Mutating a nanobody against bacterial pyrimidine/purine nucleoside phosphorylase

How do you grip a protein surface made largely of small and polar residues? This site on bacterial pyrimidine/purine nucleoside phosphorylase consists of β-strands and neighbouring loops, where asparagine, serine, threonine, glycine and aspartate are mixed with aromatic rings and valines. A binder has to cover the nonpolar patches while compensating the polar groups it takes away from water.

The target sequence is: MSEPTSTYANVTLDPRANVYFDGKCVSHNFHLADGTRKSAGVILPATLNFGTVAPEVMELHSGACRVRLAGGEDWTSYGAGDSFSVPGDSSFDIEVTEAVSYVCHYG

The starting nanobody (VHH) is: QVQLQESGGGLVQPGGSLTLSCAASGYTFKYFGMGWFRQAPGKENEGVAAINWIDGSTTYADSVKGRFTISRDNAKDTVYLRMNSLKPEDTAIYYCASSPGDTVTPSNAAYWGQGTQVTVSS

This is the structural model for those sequences.
Amino acid sequence: MSEPTSTYANVTLDPRANVYFDGKCVSHNFHLADGTRKSAGVILPATLNFGTVAPEVMELHSGACRVRLAGGEDWTSYGAGDSFSVPGDSSFDIEVTEAVSYVCHYG
Amino acid sequence: QVQLQESGGGLVQPGGSLTLSCAASGYTFKYFGMGWFRQAPGKENEGVAAINWIDGSTTYADSVKGRFTISRDNAKDTVYLRMNSLKPEDTAIYYCASSPGDTVTPSNAAYWGQGTQVTVSS
């Protein structure tokens, strides 16, 4: 077995999924013992657009995508092991070519 | 902090009309799907109407099609529900909701208002 990926023990998992874009993105919220909220999810191949409230860091564990932030024209490619940041009070476009697994960090 | 504040509810006779408003603050409203849900006494919360932030398309529950119209004004950070031909079965608390996805559904609503009561009775 290779080095383990990130794992989260003893969290409070919300079993109700968030389902976006008719199922192209599905996630679950979970909370650490200190109350910190995160979400874990999958984005299937598609081009999607999301709004943000708080700043977000998208930590990728599998797949391939490229991301364009609001106000910019440039796409940046990401894959497993990469992270990207999105400013709060904004939006981003994500084009997924291989299904992406992720953890989203807020704040 | 995200706030959604509904207004415009009240008592109305069958066949009457009301327009609900939901003012949003604390975030960038134009990047979010918006919608209206309702909960009648003893019933589950149900989706009423939703409006997509990307293309402006709308969806409605079958029970309200042709009678209710959702609209939004991004300059005022406000979403509206115009309700015509009201029936006693429309009596409920109406909630505004917001989603970071393209539109709001029961399975992706992230932010909710406090609700406004609509009562349809003679």
């Amino acid at each position: 077995m290779s080095e383990p990926t990130s794992t989260y023990a003893n969290v409070t998992l919300d079993p109700r999924a968030n389902v976006y874009f008719d199922g192209k993105c599905v996630s679950h919220n979970f909370h650490l013992a200190d109350g910190t909220r995160k979400s874990a999810g999958v984005i299937l191949p598609a081009t999607l657009n999301f709004g943000t409230v708080a700043p977000e860091v998208m930590e990728l564990h599998s797949g391939a995508c490229r991301v364009r932030l609001a106000g910019g024209e440039d796409w940046t490619s990401y894959g497993a092991g990469d992270s990207f940041s999105v400013p709060g009070d904004s939006s981003f476009d994500i084009e997924v070519t291989e299904a992406v697994s992720y953890v989203c960090h807020y704040g | 902090q995200v706030q959604l504040q509904e207004s415009g509810g009240g008592l109305v006779q069958p066949g009457g009309s009301l327009t609900l408003s939901c003012a949003a603050s604390g975030y960038t409203f134009k990047y979010f799907g918006m919608g209206w849900f309702r909960q009648a006494p003893g019933k589950e919360n149900e989706g009423v109407a939703a409006i997509n932030w990307i293309d402006g398309s709308t969806t409605y529950a079958d029970s309200v099609k042709g009678r209710f119209t959702i609209s939004r004004d991004n300059a005022k950070d406000t979403v509206y529900l115009r309700m015509n031909s009201l029936k006693p079965e429309d009596t409920a608390i109406y909630y505004c909701a917001s989603s970071p996805g393209d539109t709001v559904t029961p399975s992706n609503a992230a932010y909710w208002g406090q609700g406004t009561q609509v009562t349809v009775s003679s």

Numbering runs sequentially along each chain and does not follow an antibody scheme. All the structures and binding effects here are computed, not measured.

In the starting model, the nanobody's CDR1 lies against target G51 to V53 and D89 to S91, while CDR2 meets target N49. CDR3 runs along target V19 to F21 and also reaches target G51. Binder V2, in the framework, and Y111, in CDR3, both touch target V53. Each variant is built from and compared with the reference, meaning the best design so far, which is initially the starting nanobody.

1. Binder mutations F32L and P100G replace a CDR1 ring that covers target G51, T52 and V53, and a CDR3 proline that rests on target Y20 and shares a backbone hydrogen bond with target G51. Predicted binding is greatly reduced. The model gives no reliable placement for this variant. Lost aromatic surface and a more flexible loop are both plausible causes.

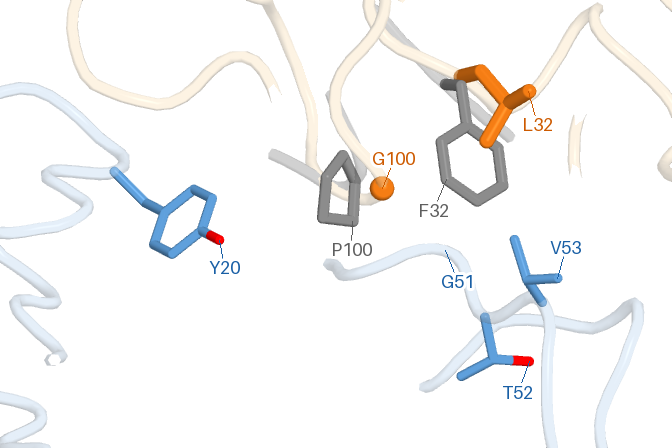
Binder F32L and P100G overlaid on the reference pose, with old side chains in gray, new ones in orange, and target Y20, G51, T52 and V53 in blue. Throughout, dashed lines are the polar contacts of just the one model drawn; a bond that most other predictions lack is treated as absent in the text.

2. G101Y and N108W both put aromatic rings into CDR3. Binder G101 grazes target Y20, F21 and F50, while binder N108 hydrogen-bonds to the backbone of target V19 and leans on target Y20. The predicted effect is strongly negative. No dependable complex emerges, perhaps because the rings crowd the interface or because the asparagine's hydrogen bond is needed.

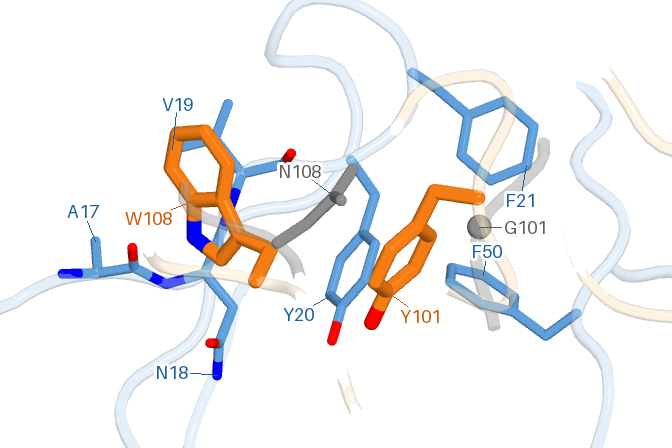
Binder G101Y and N108W overlaid on the reference pose, beside target V19, Y20, F21 and F50.

3. G101Q alone adds a side chain where the binder's glycine skims target Y20, F21 and F50. It is predicted to impair binding severely. The new contacts are uncertain, but this position is evidently sensitive by itself. There may be little room beside the target's rings, or the loop may need backbone angles that favor glycine.

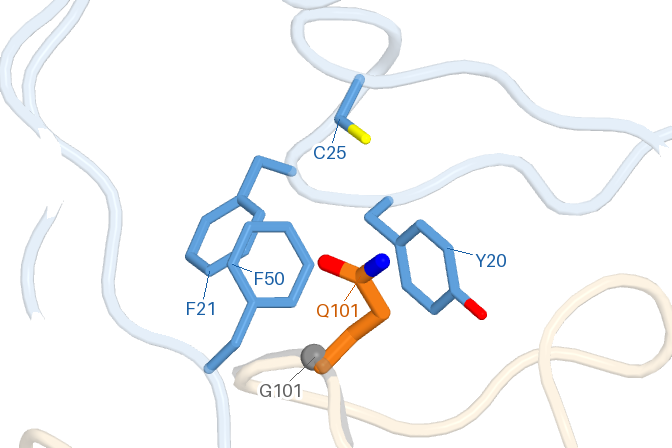
Binder G101Q overlaid on the reference pose, with target Y20, F21, C25 and F50.

4. T28K changes a CDR1 threonine that touches target D89 and hydrogen-bonds to its backbone. S107W changes a CDR3 serine that lies against target V19 and pairs with it backbone to backbone. Predicted binding is reduced. Binder W107 keeps the serine's contacts, but K28 touches target D89 without a hydrogen bond or salt bridge. Binder N108 also loses its bond to target V19, suggesting that bulk at 107 disturbs its neighbour.

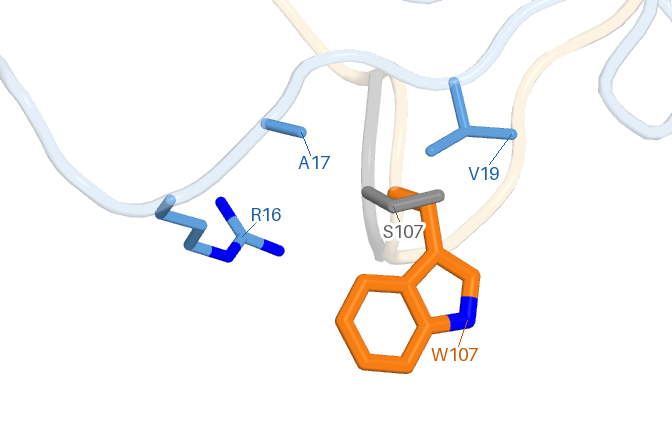
Binder S107W with target R16, A17 and V19.

5. Y31E and F32Y alter adjacent CDR1 rings, the first resting on target S90 and S91 and the second on target G51, T52 and V53. The pair is predicted to impair binding greatly, and the nanobody cannot be placed with confidence. Glutamate removes a flat surface and might be repelled by target D89, while the added hydroxyl at binder position 32 may not fit.

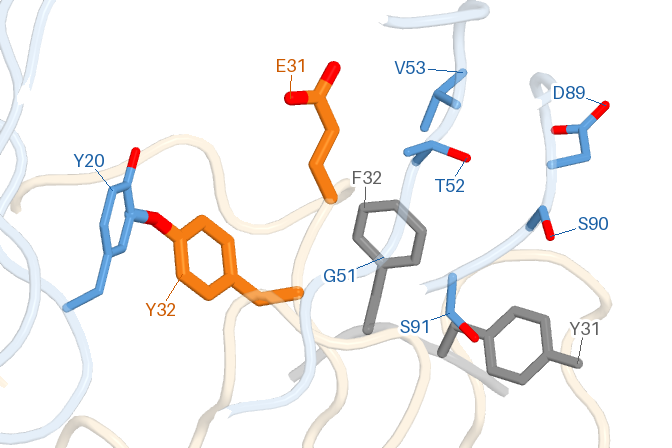
Binder Y31E and F32Y with target G51 to V53 and D89 to S91.

6. S99G and G101A are small changes in CDR3, where the serine only brushes target Y20 and the glycine lightly meets target Y20, F21 and F50. Predicted binding is sharply reduced, with no trustworthy pose. Even a methyl group may be too much at binder position 101, although extra flexibility at 99 could also be responsible.

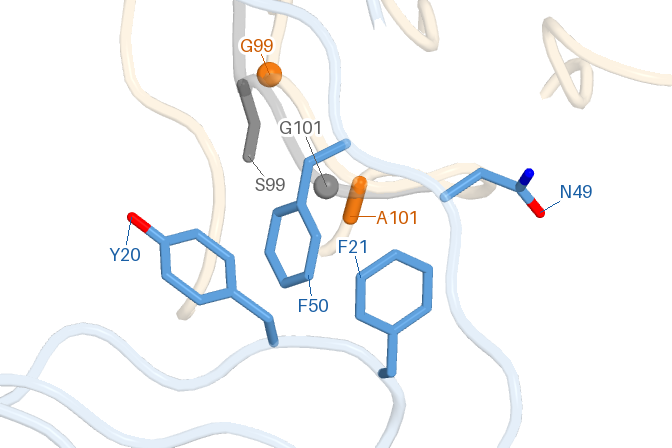
Binder S99G and G101A with target Y20, F21, N49 and F50.

7. W53H and D102S replace a CDR2 tryptophan against target N49 and a CDR3 aspartate against target F21. Predicted binding is essentially unchanged, so the reference stays. Binder H53 hydrogen-bonds to target N49, and S102 still touches target F21. Binder Y31 and P100 gain contact with target D89 and G51, respectively, while binder T28 loses its bond to the target D89 backbone. These gains and losses may cancel.

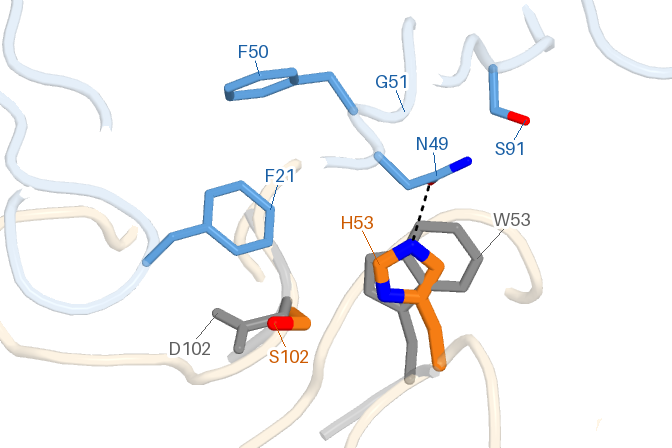
Binder W53H and D102S with target F21, N49, F50, G51 and S91.

8. Y27N removes a CDR1 ring from target V53, and N108I replaces the CDR3 amide that bonds to the target V19 backbone and touches target Y20. The predicted effect is large and negative, leaving the binding geometry unresolved. An isoleucine side chain cannot make that hydrogen bond, and asparagine offers a valine little nonpolar surface, so either mutation could be at fault.

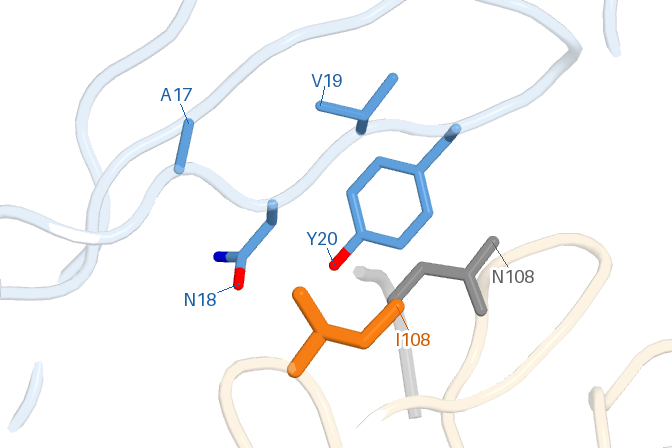
Binder N108I with target A17, N18, V19 and Y20.

9. F32L and I54H change the binder's ring over target G51, T52 and V53 and its CDR2 isoleucine beside target N49. Predicted binding is much reduced, and no convincing arrangement is found. Sharing F32L with variant 1 hints that leucine is a poor substitute for the flat ring, but neither variant isolates it.

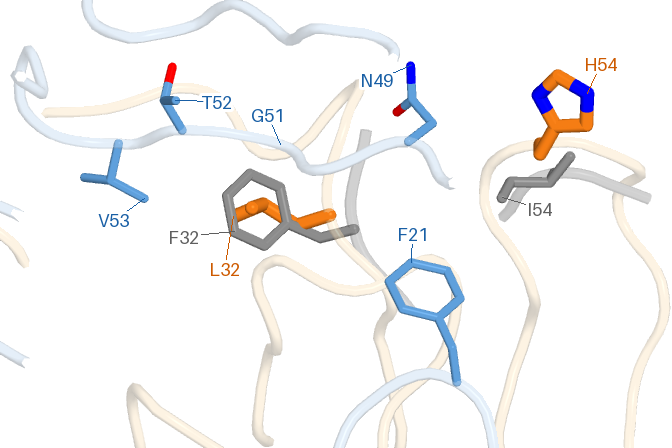
Binder F32L and I54H with target F21, N49 and G51 to V53.

10. F32N puts a small amide in place of the binder's ring on target G51 to V53, while S107M lengthens the CDR3 residue paired with target V19. Together they are predicted to impair binding strongly. Binder N32 hardly reaches the old patch, though M107 keeps the serine's contacts. Binder Y31 gains contact with target D89, and T28 now bonds to that aspartate through its own backbone, losing its original bond. As in variant 4, binder N108 loses its bond to target V19, which probably adds to the cost of the missing ring.

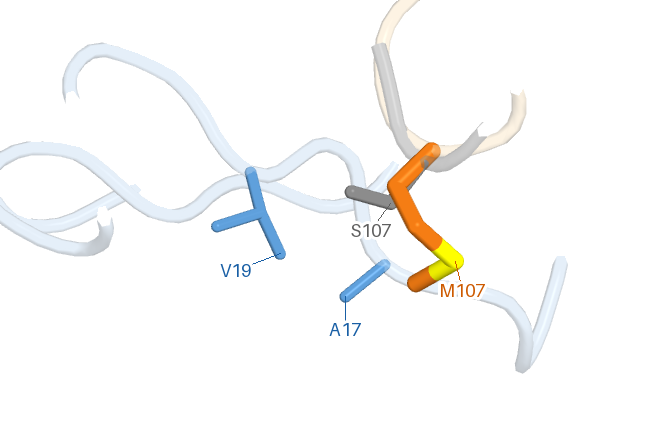
Binder S107M with target A17 and V19.

11. Y31H alone exchanges the CDR1 tyrosine lying on target S90 and S91 for a smaller, more polar ring. The predicted effect is strongly negative. The pose is too uncertain to read contacts from, but a ring as such seems insufficient here. Tyrosine's broader face may be what covers these small serines.

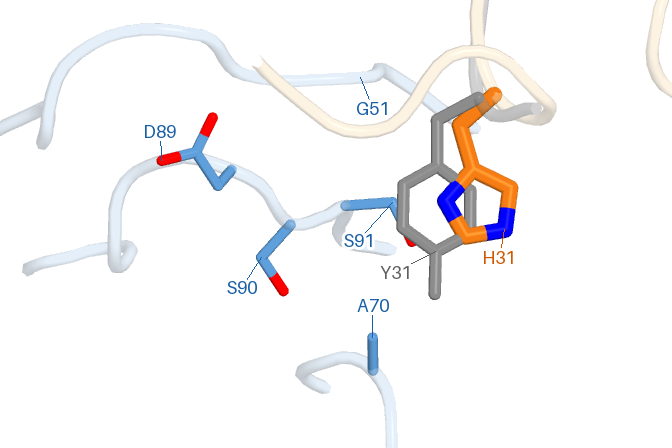
Binder Y31H overlaid on the reference pose, with target G51, A70 and D89 to S91.

12. T28S trims a methyl group from the binder threonine bonded to the target D89 backbone, and F32Y adds a hydroxyl to the ring on target G51 to V53. Predicted binding is greatly reduced, without a well-defined complex. Serine could in principle keep the hydrogen bond, so suspicion leans toward F32Y, also present in variant 5.

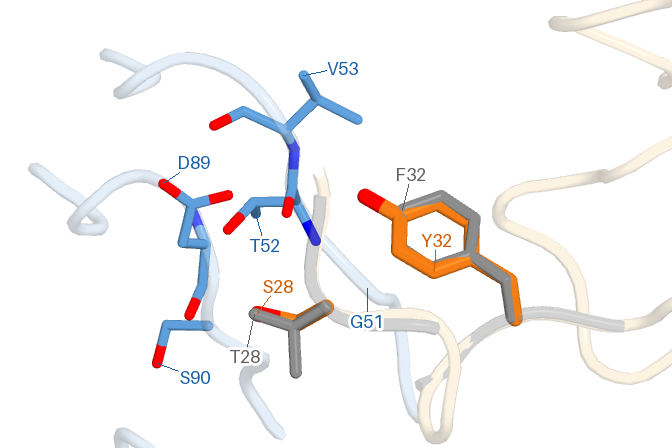
Binder T28S and F32Y overlaid on the reference pose, with target G51 to V53, D89 and S90.

13. N52S shortens a CDR2 residue that makes no consistent contact with the target. It is predicted to improve binding, and this variant becomes the reference. Binder S52 has no lasting contact either, but binder Y31 now touches target D89 and binder P100 settles against target G51. The effect is presumably indirect, perhaps through how the loops sit together. Those same contacts appeared in variant 7 without a net gain, so they do not fully explain it.

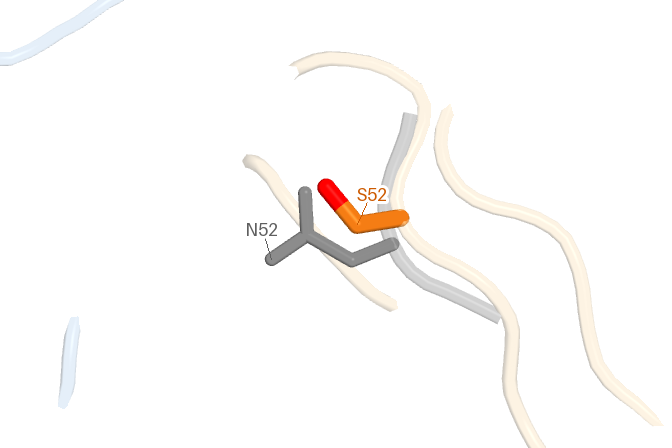
Binder N52S, with no target residue near enough to be drawn.

14. With N52S carried forward, F32Y and D102V alter the binder's ring on target G51 to V53 and its aspartate beside target F21. Predicted binding is severely reduced, and the model cannot settle on a pose. Valine might disturb CDR3, but F32Y has now fared badly with three different partners, suggesting that its hydroxyl is poorly accommodated.

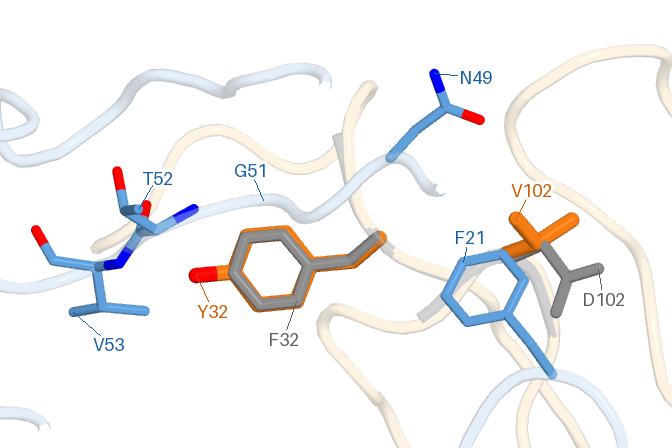
Binder F32Y and D102V overlaid on the reference pose, with target F21, N49 and G51 to V53.

15. I54V removes one carbon from the CDR2 isoleucine that touches target N49. The predicted effect is about neutral, and the mutation is not kept. Valine preserves the contact, while binder T28 gains a hydrogen bond to target D89 and binder W53 reaches target S91. The smaller branched side chain appears to be enough here.

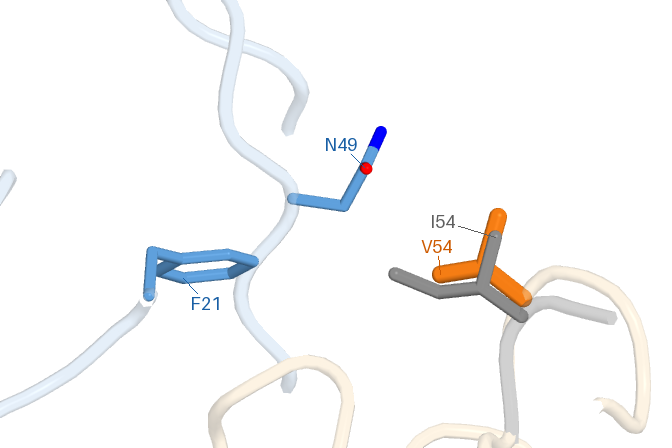
Binder I54V with target F21 and N49.

16. W53N and D102S replace the binder's tryptophan, which in this reference rests on target N49 and F50, and its aspartate against target F21. Predicted binding is improved, and both mutations join N52S in the new reference. Binder N53 only grazes target N49, and S102 only grazes target F21, so added contact is not the explanation. Removing bulk, or a charge beside a nonpolar ring, may help the rest of the interface seat. D102S also occurred in the neutral variant 7, and neither mutation can be credited alone.

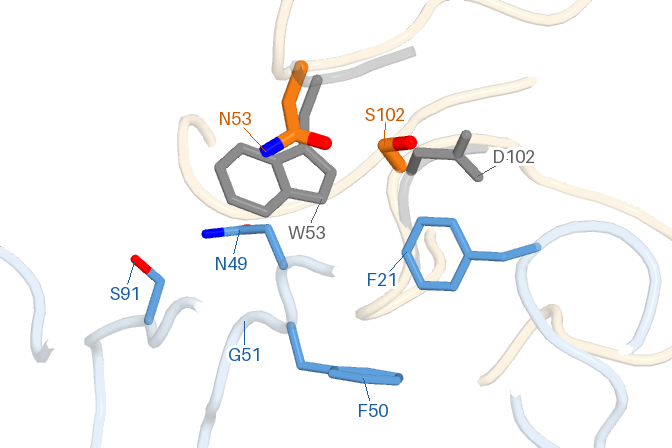
Binder W53N and D102S with target F21, N49, F50, G51 and S91.

17. Y27R and F32A replace the CDR1 tyrosine on target V53 and the phenylalanine spanning target G51 to V53. They are predicted to impair binding greatly, and no reliable docking remains. A charged chain and a methyl group probably cannot cover the target's valine as the rings did.

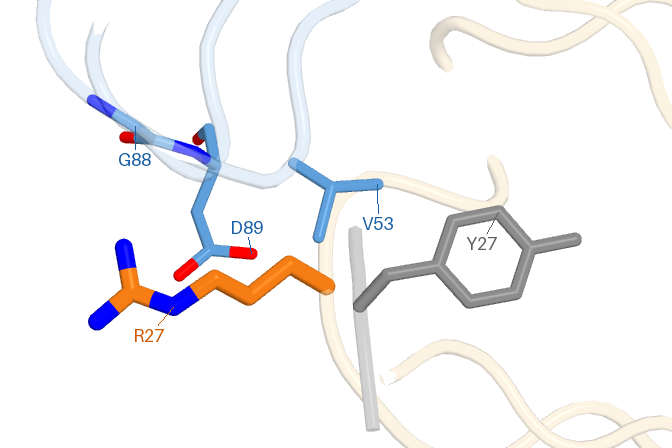
Binder Y27R overlaid on the reference pose, with target V53, G88 and D89.

The best design overall is variant 16, carrying N52S, W53N and D102S. Its predicted binding is greatly improved over the start, and its interface is modelled with confidence.

Its sequence is: QVQLQESGGGLVQPGGSLTLSCAASGYTFKYFGMGWFRQAPGKENEGVAAISNIDGSTTYADSVKGRFTISRDNAKDTVYLRMNSLKPEDTAIYYCASSPGSTVTPSNAAYWGQGTQVTVSS

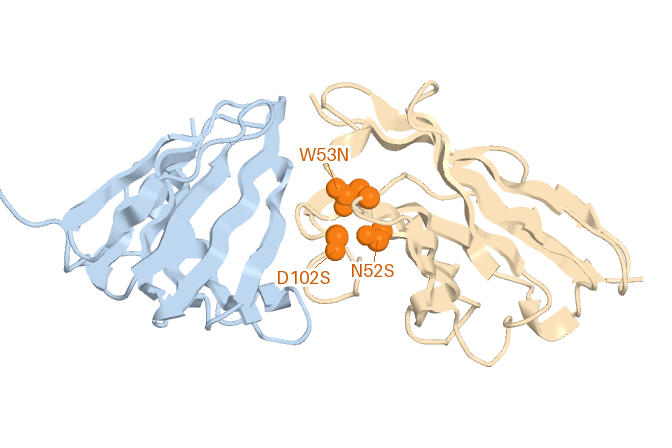
The final complex, with the target in pale blue, the binder in pale orange, and the side chains changed by N52S, W53N and D102S as orange spheres.

For this target, the predictions favor aromatic cover from CDR1. Binder F32 lies across target G51 to V53, with binder Y27, V2 and Y111 gathered around that valine, while binder Y31 covers target D89 to S91. The case for tyrosine at 31 comes from a single mutation. F32 was never changed alone, but every variant replacing it fared far worse, even with tyrosine. V2 and Y111 were not tested.

In CDR3, the predictions favor a close approach to the target backbone. Binder P100 pairs with target G51, binder S107 and N108 bond to target V19, and glycine is preferred at binder position 101. A small residue at 107 and an amide at 108 look safest, although that evidence comes from paired mutations.

The room for change lies at binder positions 52, 53 and 102, where the best design has smaller, neutral polar residues, and at 54, where isoleucine and valine do about equally well. The predictions argue against shrinking the CDR1 rings or making them more polar, adding a side chain at 101, or crowding the hydrogen bonds to target V19.